The target is a BLUF domain-containing protein from Brevundimonas.

Target sequence: MLYRVIYAAEALGATGTSVLSLAQILGVSERNNARDEITSRMLIHAGQVLQAAEGQRGDLDRLQKRLMADPRLGDLRILSDRPIISRSFTETMGLRRLSRGVADAVLAGRPLWELSPSQAEALLDDSSQPLSAVA

Starting nanobody, numbered sequentially along the chain: EVQLVESGGGLVQPGGSLRLSCTTSTSLSNIVMNGWYRQAPGKQRELVASITSDGTTAYADSMKGRFTISRDNARNTVFLEMNNLTTEDTAVYYCNAKVLESPTYMSSYWGQGTQVTVSS

Here is the predicted structure of the unmutated complex.
Amino acid sequence: MLYRVIYAAEALGATGTSVLSLAQILGVSERNNARDEITSRMLIHAGQVLQAAEGQRGDLDRLQKRLMADPRLGDLRILSDRPIISRSFTETMGLRRLSRGVADAVLAGRPLWELSPSQAEALLDDSSQPLSAVA
Amino acid sequence: EVQLVESGGGLVQPGGSLRLSCTTSTSLSNIVMNGWYRQAPGKQRELVASITSDGTTAYADSMKGRFTISRDNARNTVFLEMNNLTTEDTAVYYCNAKVLESPTYMSSYWGQGTQVTVSS
């Protein structure tokens, strides 16, 4: 059975100066995600990370343990953990950044971890700019 | 909720050594992971070393072989032994503790920092 888990965390250390640096720190698990058949999408905003990950329960539980033990992450929260019928993401780590307009409209200065599960899913599904063009 | 107090910083010559201490207001058995971070002027805070409750350690590549992190459960204290210091090690050093507050929330607590200055 497939599940989707949504995490929010503060990125510690070499944070916030570029999307690629944050992705390298937090996305060192890209190799782990490919091995564990996890698909995911990550939003990065103001040194904060919002990530949805999809996979089997055992694989997602291992991911969660890795994230909670990662010294580069602080104040990690699970916003949602629910069963799904099919994957929404094709990538092992799809990197996104919020456009300034979307960030202002949706967040209004609030941190990503204050998002409701439905708000977090909406942001991860649609309105984010692909970060591959920034690399 | 958890308070951390760093000590042991100061002025040292290149090639010298220091031991930093971080005393916690809670038993170390309540802490999932401790870490030492540093921030030099004009730079971002970076990981130096971490240690889990089961004693597994990790170090940033530039610190390997020079720095050692350890825990003393009886004293509720985390240490960072720093050897062969260079001017590039000059920074404020911060202690960190990660606590599992609930099955869905892992918090991170910080001390106020202790200054380490390496100068000839």
């Amino acid at each position: 059975m497939l599940y989707r888990v949504i995490y929010a965390a503060e990125a510690l250390g070499a944070t916030g100066t570029s999307v690629l640096s944050l992705a390298q720190i937090l996305g060192v698990s890209e190799r782990n995600n490919a091995r564990d058949e996890i698909t995911s999408r990550m939003l990065i905003h103001a040194g904060q990370v919002l990530q949805a990950a999809e996979g089997q329960r055992g694989d997602l539980d291992r991911l969660q343990k890795r994230l909670m033990a990662d010294p580069r992450l602080g104040d990690l929260r699970i916003l949602s953990d629910r069963p799904i019928i099919s994957r929404s993401f094709t990538e092992t780590m799809g990197l996104r950044r919020l456009s300034r307009g979307v960030a202002d409209a949706v967040l209004a200065g609030r941190p990503l971890w204050e998002l409701s599960p439905s708000q977090a899913e909406a942001l991860l599904d649609d309105s984010s700019q692909p970060l591959s063009a920034v690399a | 909720e958890v308070q951390l107090v760093e000590s042991g910083g100061g002025l040292v010559q290149p090639g010298g050594s220091l031991r930093l201490s971080c005393t916690t207001s809670t038993s170390l058995s309540n802490i999932v992971m401790n870490g030492w971070y540093r921030q030099a002027p004009g730079k971002q805070r970076e990981l130096v070393a971490s240690i889990t409750s089961d004693g597994t350690t990790a170090y940033a590549d530039s610190m390997k072989g020079r720095f050692t992190i350890s825990r003393d459960n009886a004293r509720n204290t985390v240490f960072l032994e720093m050897n062969n210091l260079t001017t590039e090690d000059t920074a404020v050093y911060y202690c960190n503790a990660k606590v599992l507050e609930s099955p869905t929330y892992m918090s991170s607590y910080w001390g106020q920092g202790t200054q380490v200055t390496v100068s000839s």

All structures and binding changes described here are computational predictions, not experimental observations.

The first variant carries S50Y in the binder's CDR2, where the serine rests against P71 in a target loop. With this replacement, binding drops, per the model. No reliable bound arrangement emerges, so the tyrosine's contacts are unknown. Its ring may need more room than there is beside the proline. The starting design remains the reference, against which variants are compared.

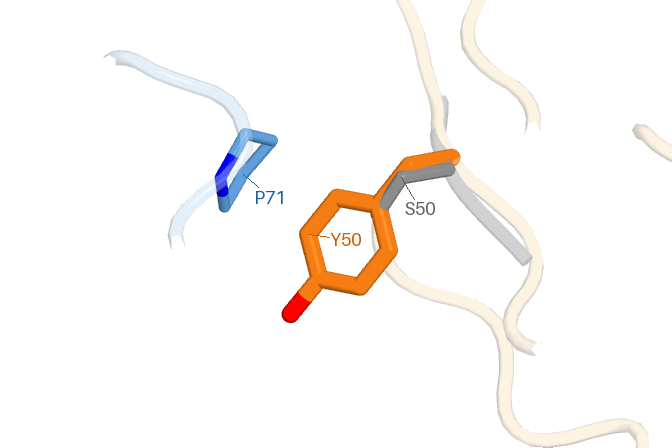
S50Y beside target P71, with the old side chain in gray, the new one in orange and target residues in blue. Dashes in these pictures mark polar contacts in a single prediction; only those that persist from model to model count as bonds in the text.

S50D puts a short acidic side chain at the same contact with target P71. This variant is predicted to bind much less strongly than the reference, and the model cannot place it with confidence. Bulk is an unlikely explanation here, but a carboxylate would be costly to bury against a nonpolar ring. Both results suggest that the position suits a small, uncharged residue, and S50 stays.

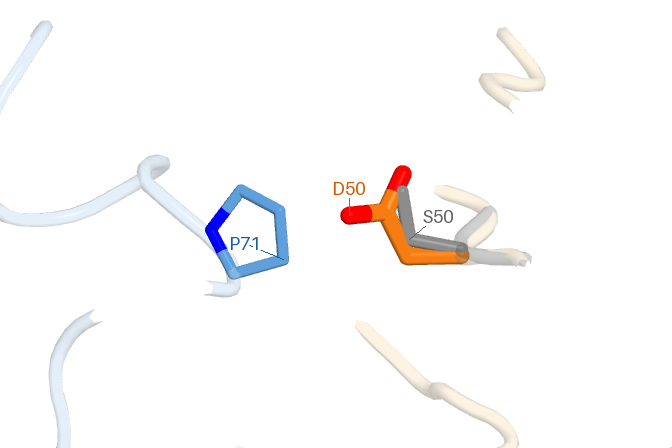
S50D near target P71, with the variant laid onto the earlier design's pose.

P103G removes a proline from CDR3 that only grazes the target's Q64, M68 and I78. In the model, the replacement renders the binder far less sticky toward the target, with no dependable docking. Such faint contacts do not explain the loss. Glycine frees a backbone that proline restrains, which may unsettle the neighbouring binder residues that pair with the target's strand.

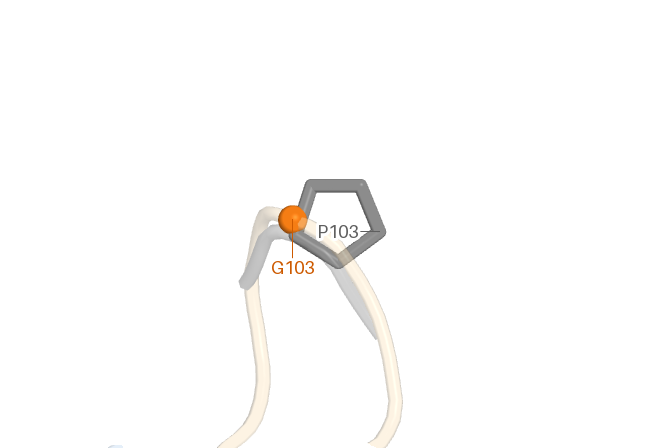
P103G, with no target residue close enough to be drawn.

P103I gives that lightly touching position a branched hydrophobic side chain. Against the reference, predicted binding is much weaker, and the arrangement of the complex is again uncertain. Since neither a flexible residue nor a greasy one substitutes, proline's likely contribution is the shape it gives CDR3. P103 is kept.

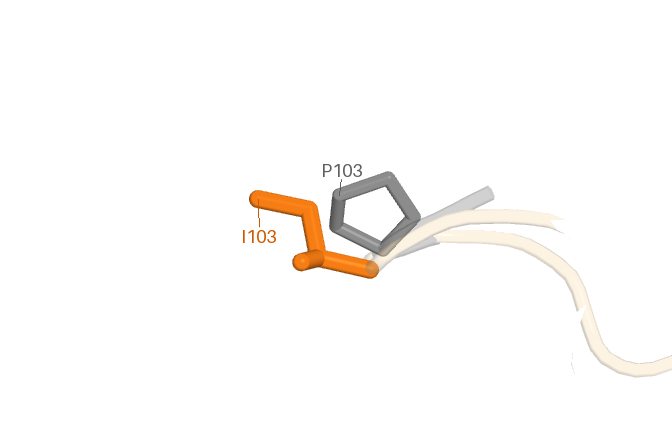
P103I, with no target residue near enough to appear.

M33L changes a CDR1 methionine that lies against A69, at the end of a target helix, and P71 in the following loop. Binding rises, per the model. Leucine touches the same two residues, so no new partner accounts for the gain. It may cover this small nonpolar patch more neatly, with less side-chain freedom to give up on binding. The M33L variant becomes the reference.

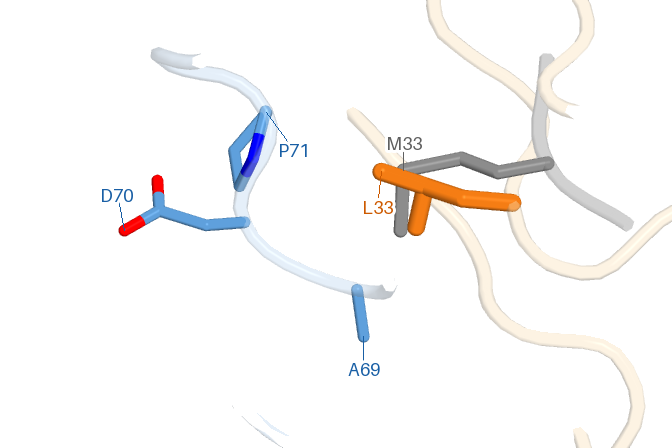
M33L alongside target A69, D70 and P71.

S108Y alters a CDR3 serine that sits against the target's G74 and hydrogen bonds to D75 through its backbone. The variant is expected to bind far less strongly than the reference, and no trustworthy complex is found. The glycine probably lets the two chains approach closely, and a large ring could push them apart and break the hydrogen bond. Serine remains.

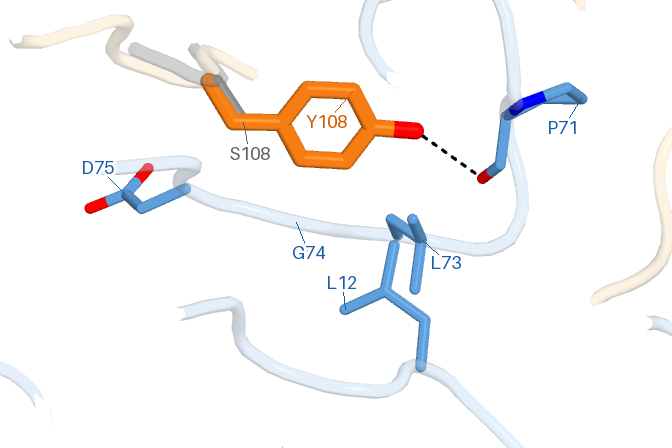
S108Y among target L12, P71, L73, G74 and D75.

S107K replaces the adjacent CDR3 serine, which makes only glancing contact with target D75. The replacement is predicted to make the binder much stickier toward the target. Lysine also just brushes D75, so direct contacts do not explain a gain this large. A plausible cause is attraction between its positive charge and the aspartate, which can act without a close salt bridge. The reference now carries M33L/S107K.

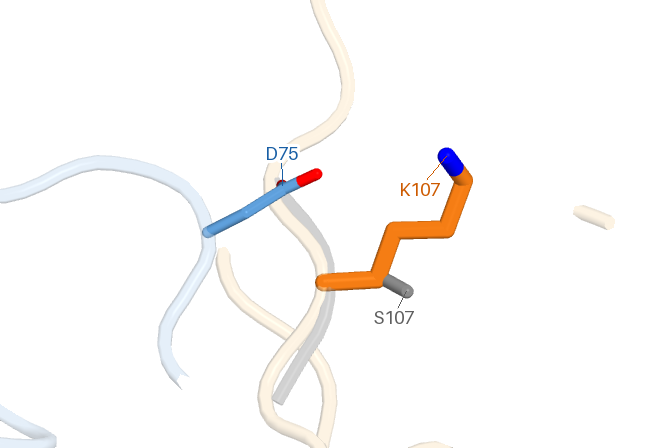
S107K near target D75.

Y105D changes a CDR3 tyrosine that, in the reference, lies across D75 and R77 on the target's strand and hydrogen bonds to D75. Compared with the reference, computed binding is far weaker. The new aspartate forms a salt bridge with R77, and the binder's K107 gains one with D75, but the ring's packing and hydrogen bond are gone. Exposed charge pairs apparently cannot make up for these, and a negative charge near D75 may add to the cost. Y105 is retained.

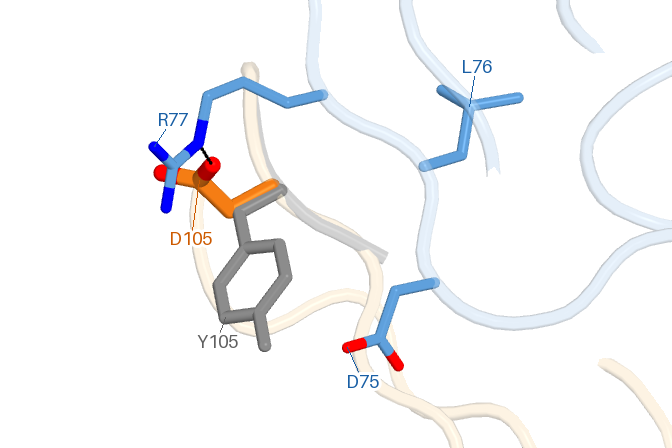
Y105D opposite target D75, L76 and R77.

V32Y enlarges a CDR1 valine that hardly reaches M68 on the target helix. Binding falls, according to the model. The tyrosine settles against both M68 and A69, and the binder's Y105 picks up a hydrogen bond to R77, so the contacts do not account for the decline. Fitting the ring may strain the binder's own loops. The replacement is not carried forward.

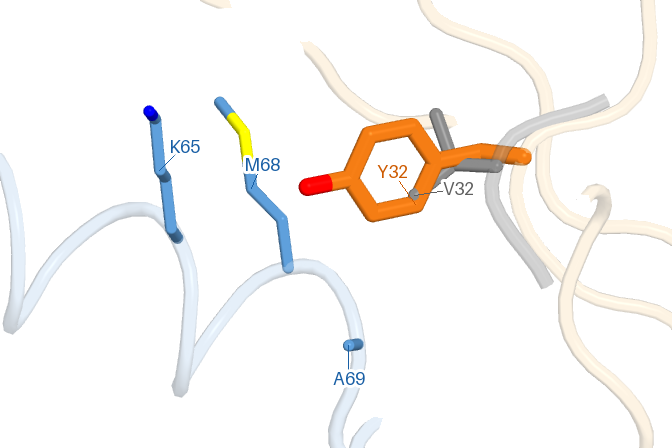
V32Y beside target K65, M68 and A69.

Y105R puts a long, positive side chain in place of the tyrosine spanning target D75 and R77. The variant is predicted to bind less strongly than the reference. The arginine forms a salt bridge with D75, as does the binder's K107, and it still leans on R77, but this brings two positive charges together. That repulsion and the loss of the aromatic ring probably outweigh the new pairings, so tyrosine stays.

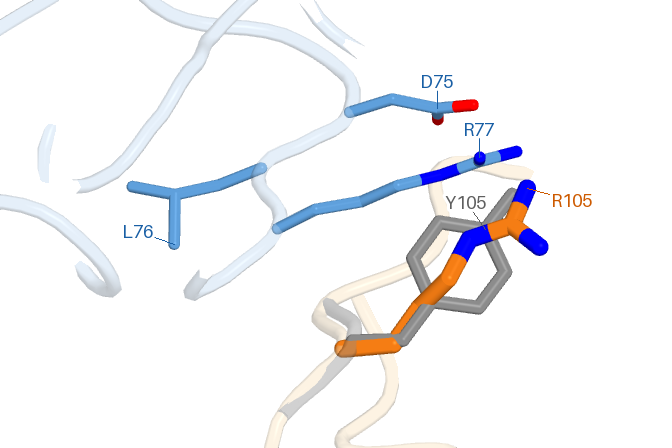
Y105R opposite target D75, L76 and R77.

M106V shortens a CDR3 methionine whose side chain meets target M68 and whose backbone hydrogen bonds to that of L76. In the model, this leaves the binder about as sticky toward the target as before. Valine preserves both interactions, suggesting that a smaller hydrophobic residue suited to strands is enough to maintain them. The reference keeps its methionine.

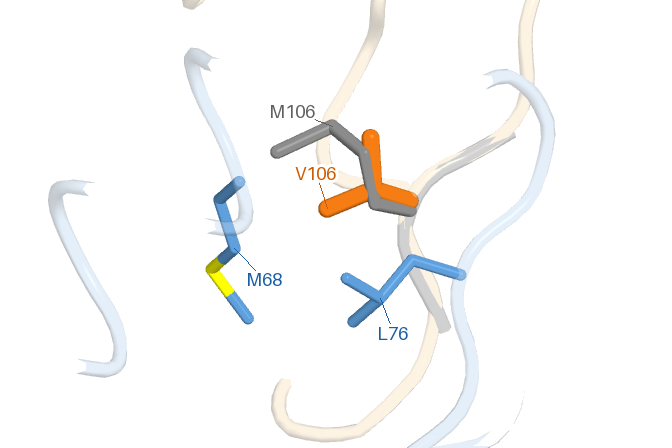
M106V with target M68 and L76.

Y105K tests a slimmer positive side chain at the tyrosine's contact with target D75 and R77. Set against the reference, predicted binding is weaker. The lysine lies along R77, close to its like charge, and loses the contact with D75, which forms a salt bridge with the binder's K107. Aspartate, arginine and lysine all fall short here. The likely reason is that a neutral ring can cover two oppositely charged neighbours without repelling either, and Y105 remains.

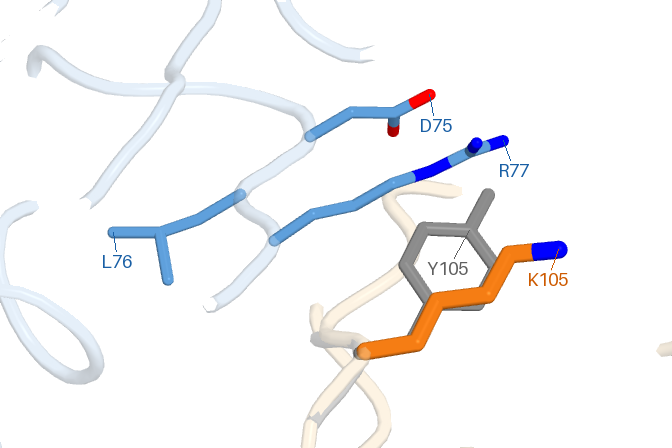
Y105K opposite target D75, L76 and R77.

T104S removes a methyl group from a CDR3 threonine that touches target I78 and pairs with it backbone to backbone. Binding holds roughly steady, per the model. Serine keeps the hydrogen bond but loses the packing, which suggests that the main chain does most of the work at this position. The reference is unchanged.

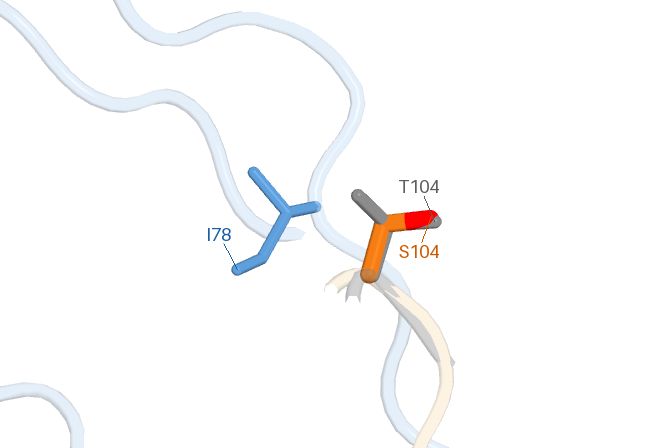
T104S next to target I78.

V32T adds polarity, with little change of shape, to the CDR1 residue that skims target M68. The variant is expected to bind about as strongly as the reference. Threonine makes the same marginal contact. Taken with the tyrosine result, this suggests that size matters more here than hydrophobicity. Valine is kept.

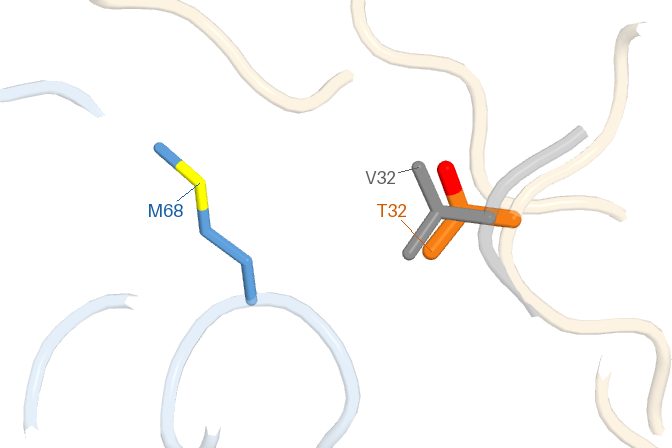
V32T near target M68.

M106W places a large aromatic side chain where methionine touches target M68 and pairs with the L76 backbone. This replacement renders the binder stickier toward the target in the prediction. Tryptophan keeps the backbone hydrogen bond and reaches Q64, M68, L76 and I78, spanning helix and strand. Elsewhere in the binder, V32 now presses on M68, L100 loses its contact with M68, and Y105 adds a hydrogen bond to R77. Filling this largely hydrophobic groove probably supplies the gain, while valine only maintained the existing contacts. M106W joins the reference.

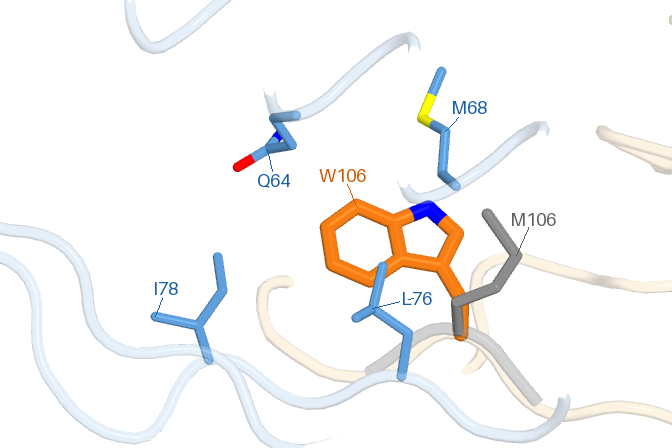
M106W among target Q64, M68, L76 and I78.

The best design overall carries M33L/M106W/S107K. It is predicted to bind far more strongly than the starting nanobody, and its interface is modelled with confidence.

Final sequence: EVQLVESGGGLVQPGGSLRLSCTTSTSLSNIVLNGWYRQAPGKQRELVASITSDGTTAYADSMKGRFTISRDNARNTVFLEMNNLTTEDTAVYYCNAKVLESPTYWKSYWGQGTQVTVSS

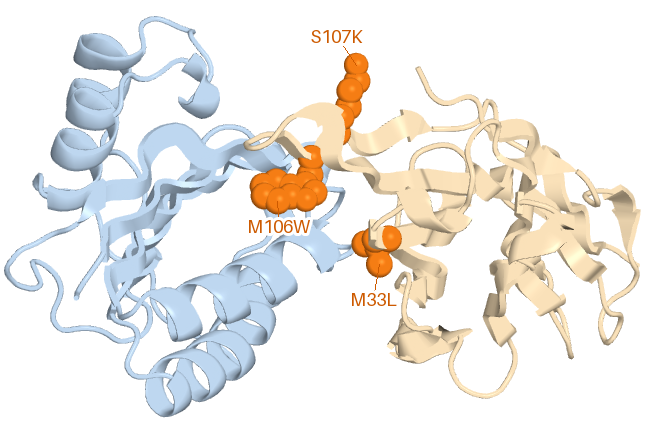
The whole final complex, with the target in pale blue, the binder in pale orange and the side chains that differ from the start as orange spheres.

The predictions favor a binder that runs CDR3 along the target's G74 to I78 strand, held by backbone hydrogen bonds from binder positions 104, 106 and 108. Position 106 does best with tryptophan, which spans the target's helix and strand, although methionine and valine are tolerated. Position 105 prefers tyrosine across target D75 and R77, and position 107 benefits greatly from lysine near D75. Threonine and serine both serve at 104. Serine is preferred at 108, against target G74, and proline at 103, probably for loop shape.

Around target A69 and P71, the predictions favor compact, uncharged binder residues: leucine at 33 and serine at 50, with valine or threonine at 32 near M68. The modelled interface also includes the binder's K98, which hydrogen bonds to the backbone of target M68, D70 and L73. In the framework, Y37 and W110 rest on target L12, while L47 touches P71 and Y37 hydrogen bonds to its backbone. None of these four was varied, so their side-chain preferences are untested.

The changes to avoid, on these predictions, are bulky rings at binder positions 32, 50 and 108, a negative charge at 50, charged residues at 105 and loss of the proline at 103. Added contacts and salt bridges do not guarantee a predicted gain. This target appears to reward bulk where there is a groove to fill, and positive charge near D75 when the tyrosine at 105 stays in place.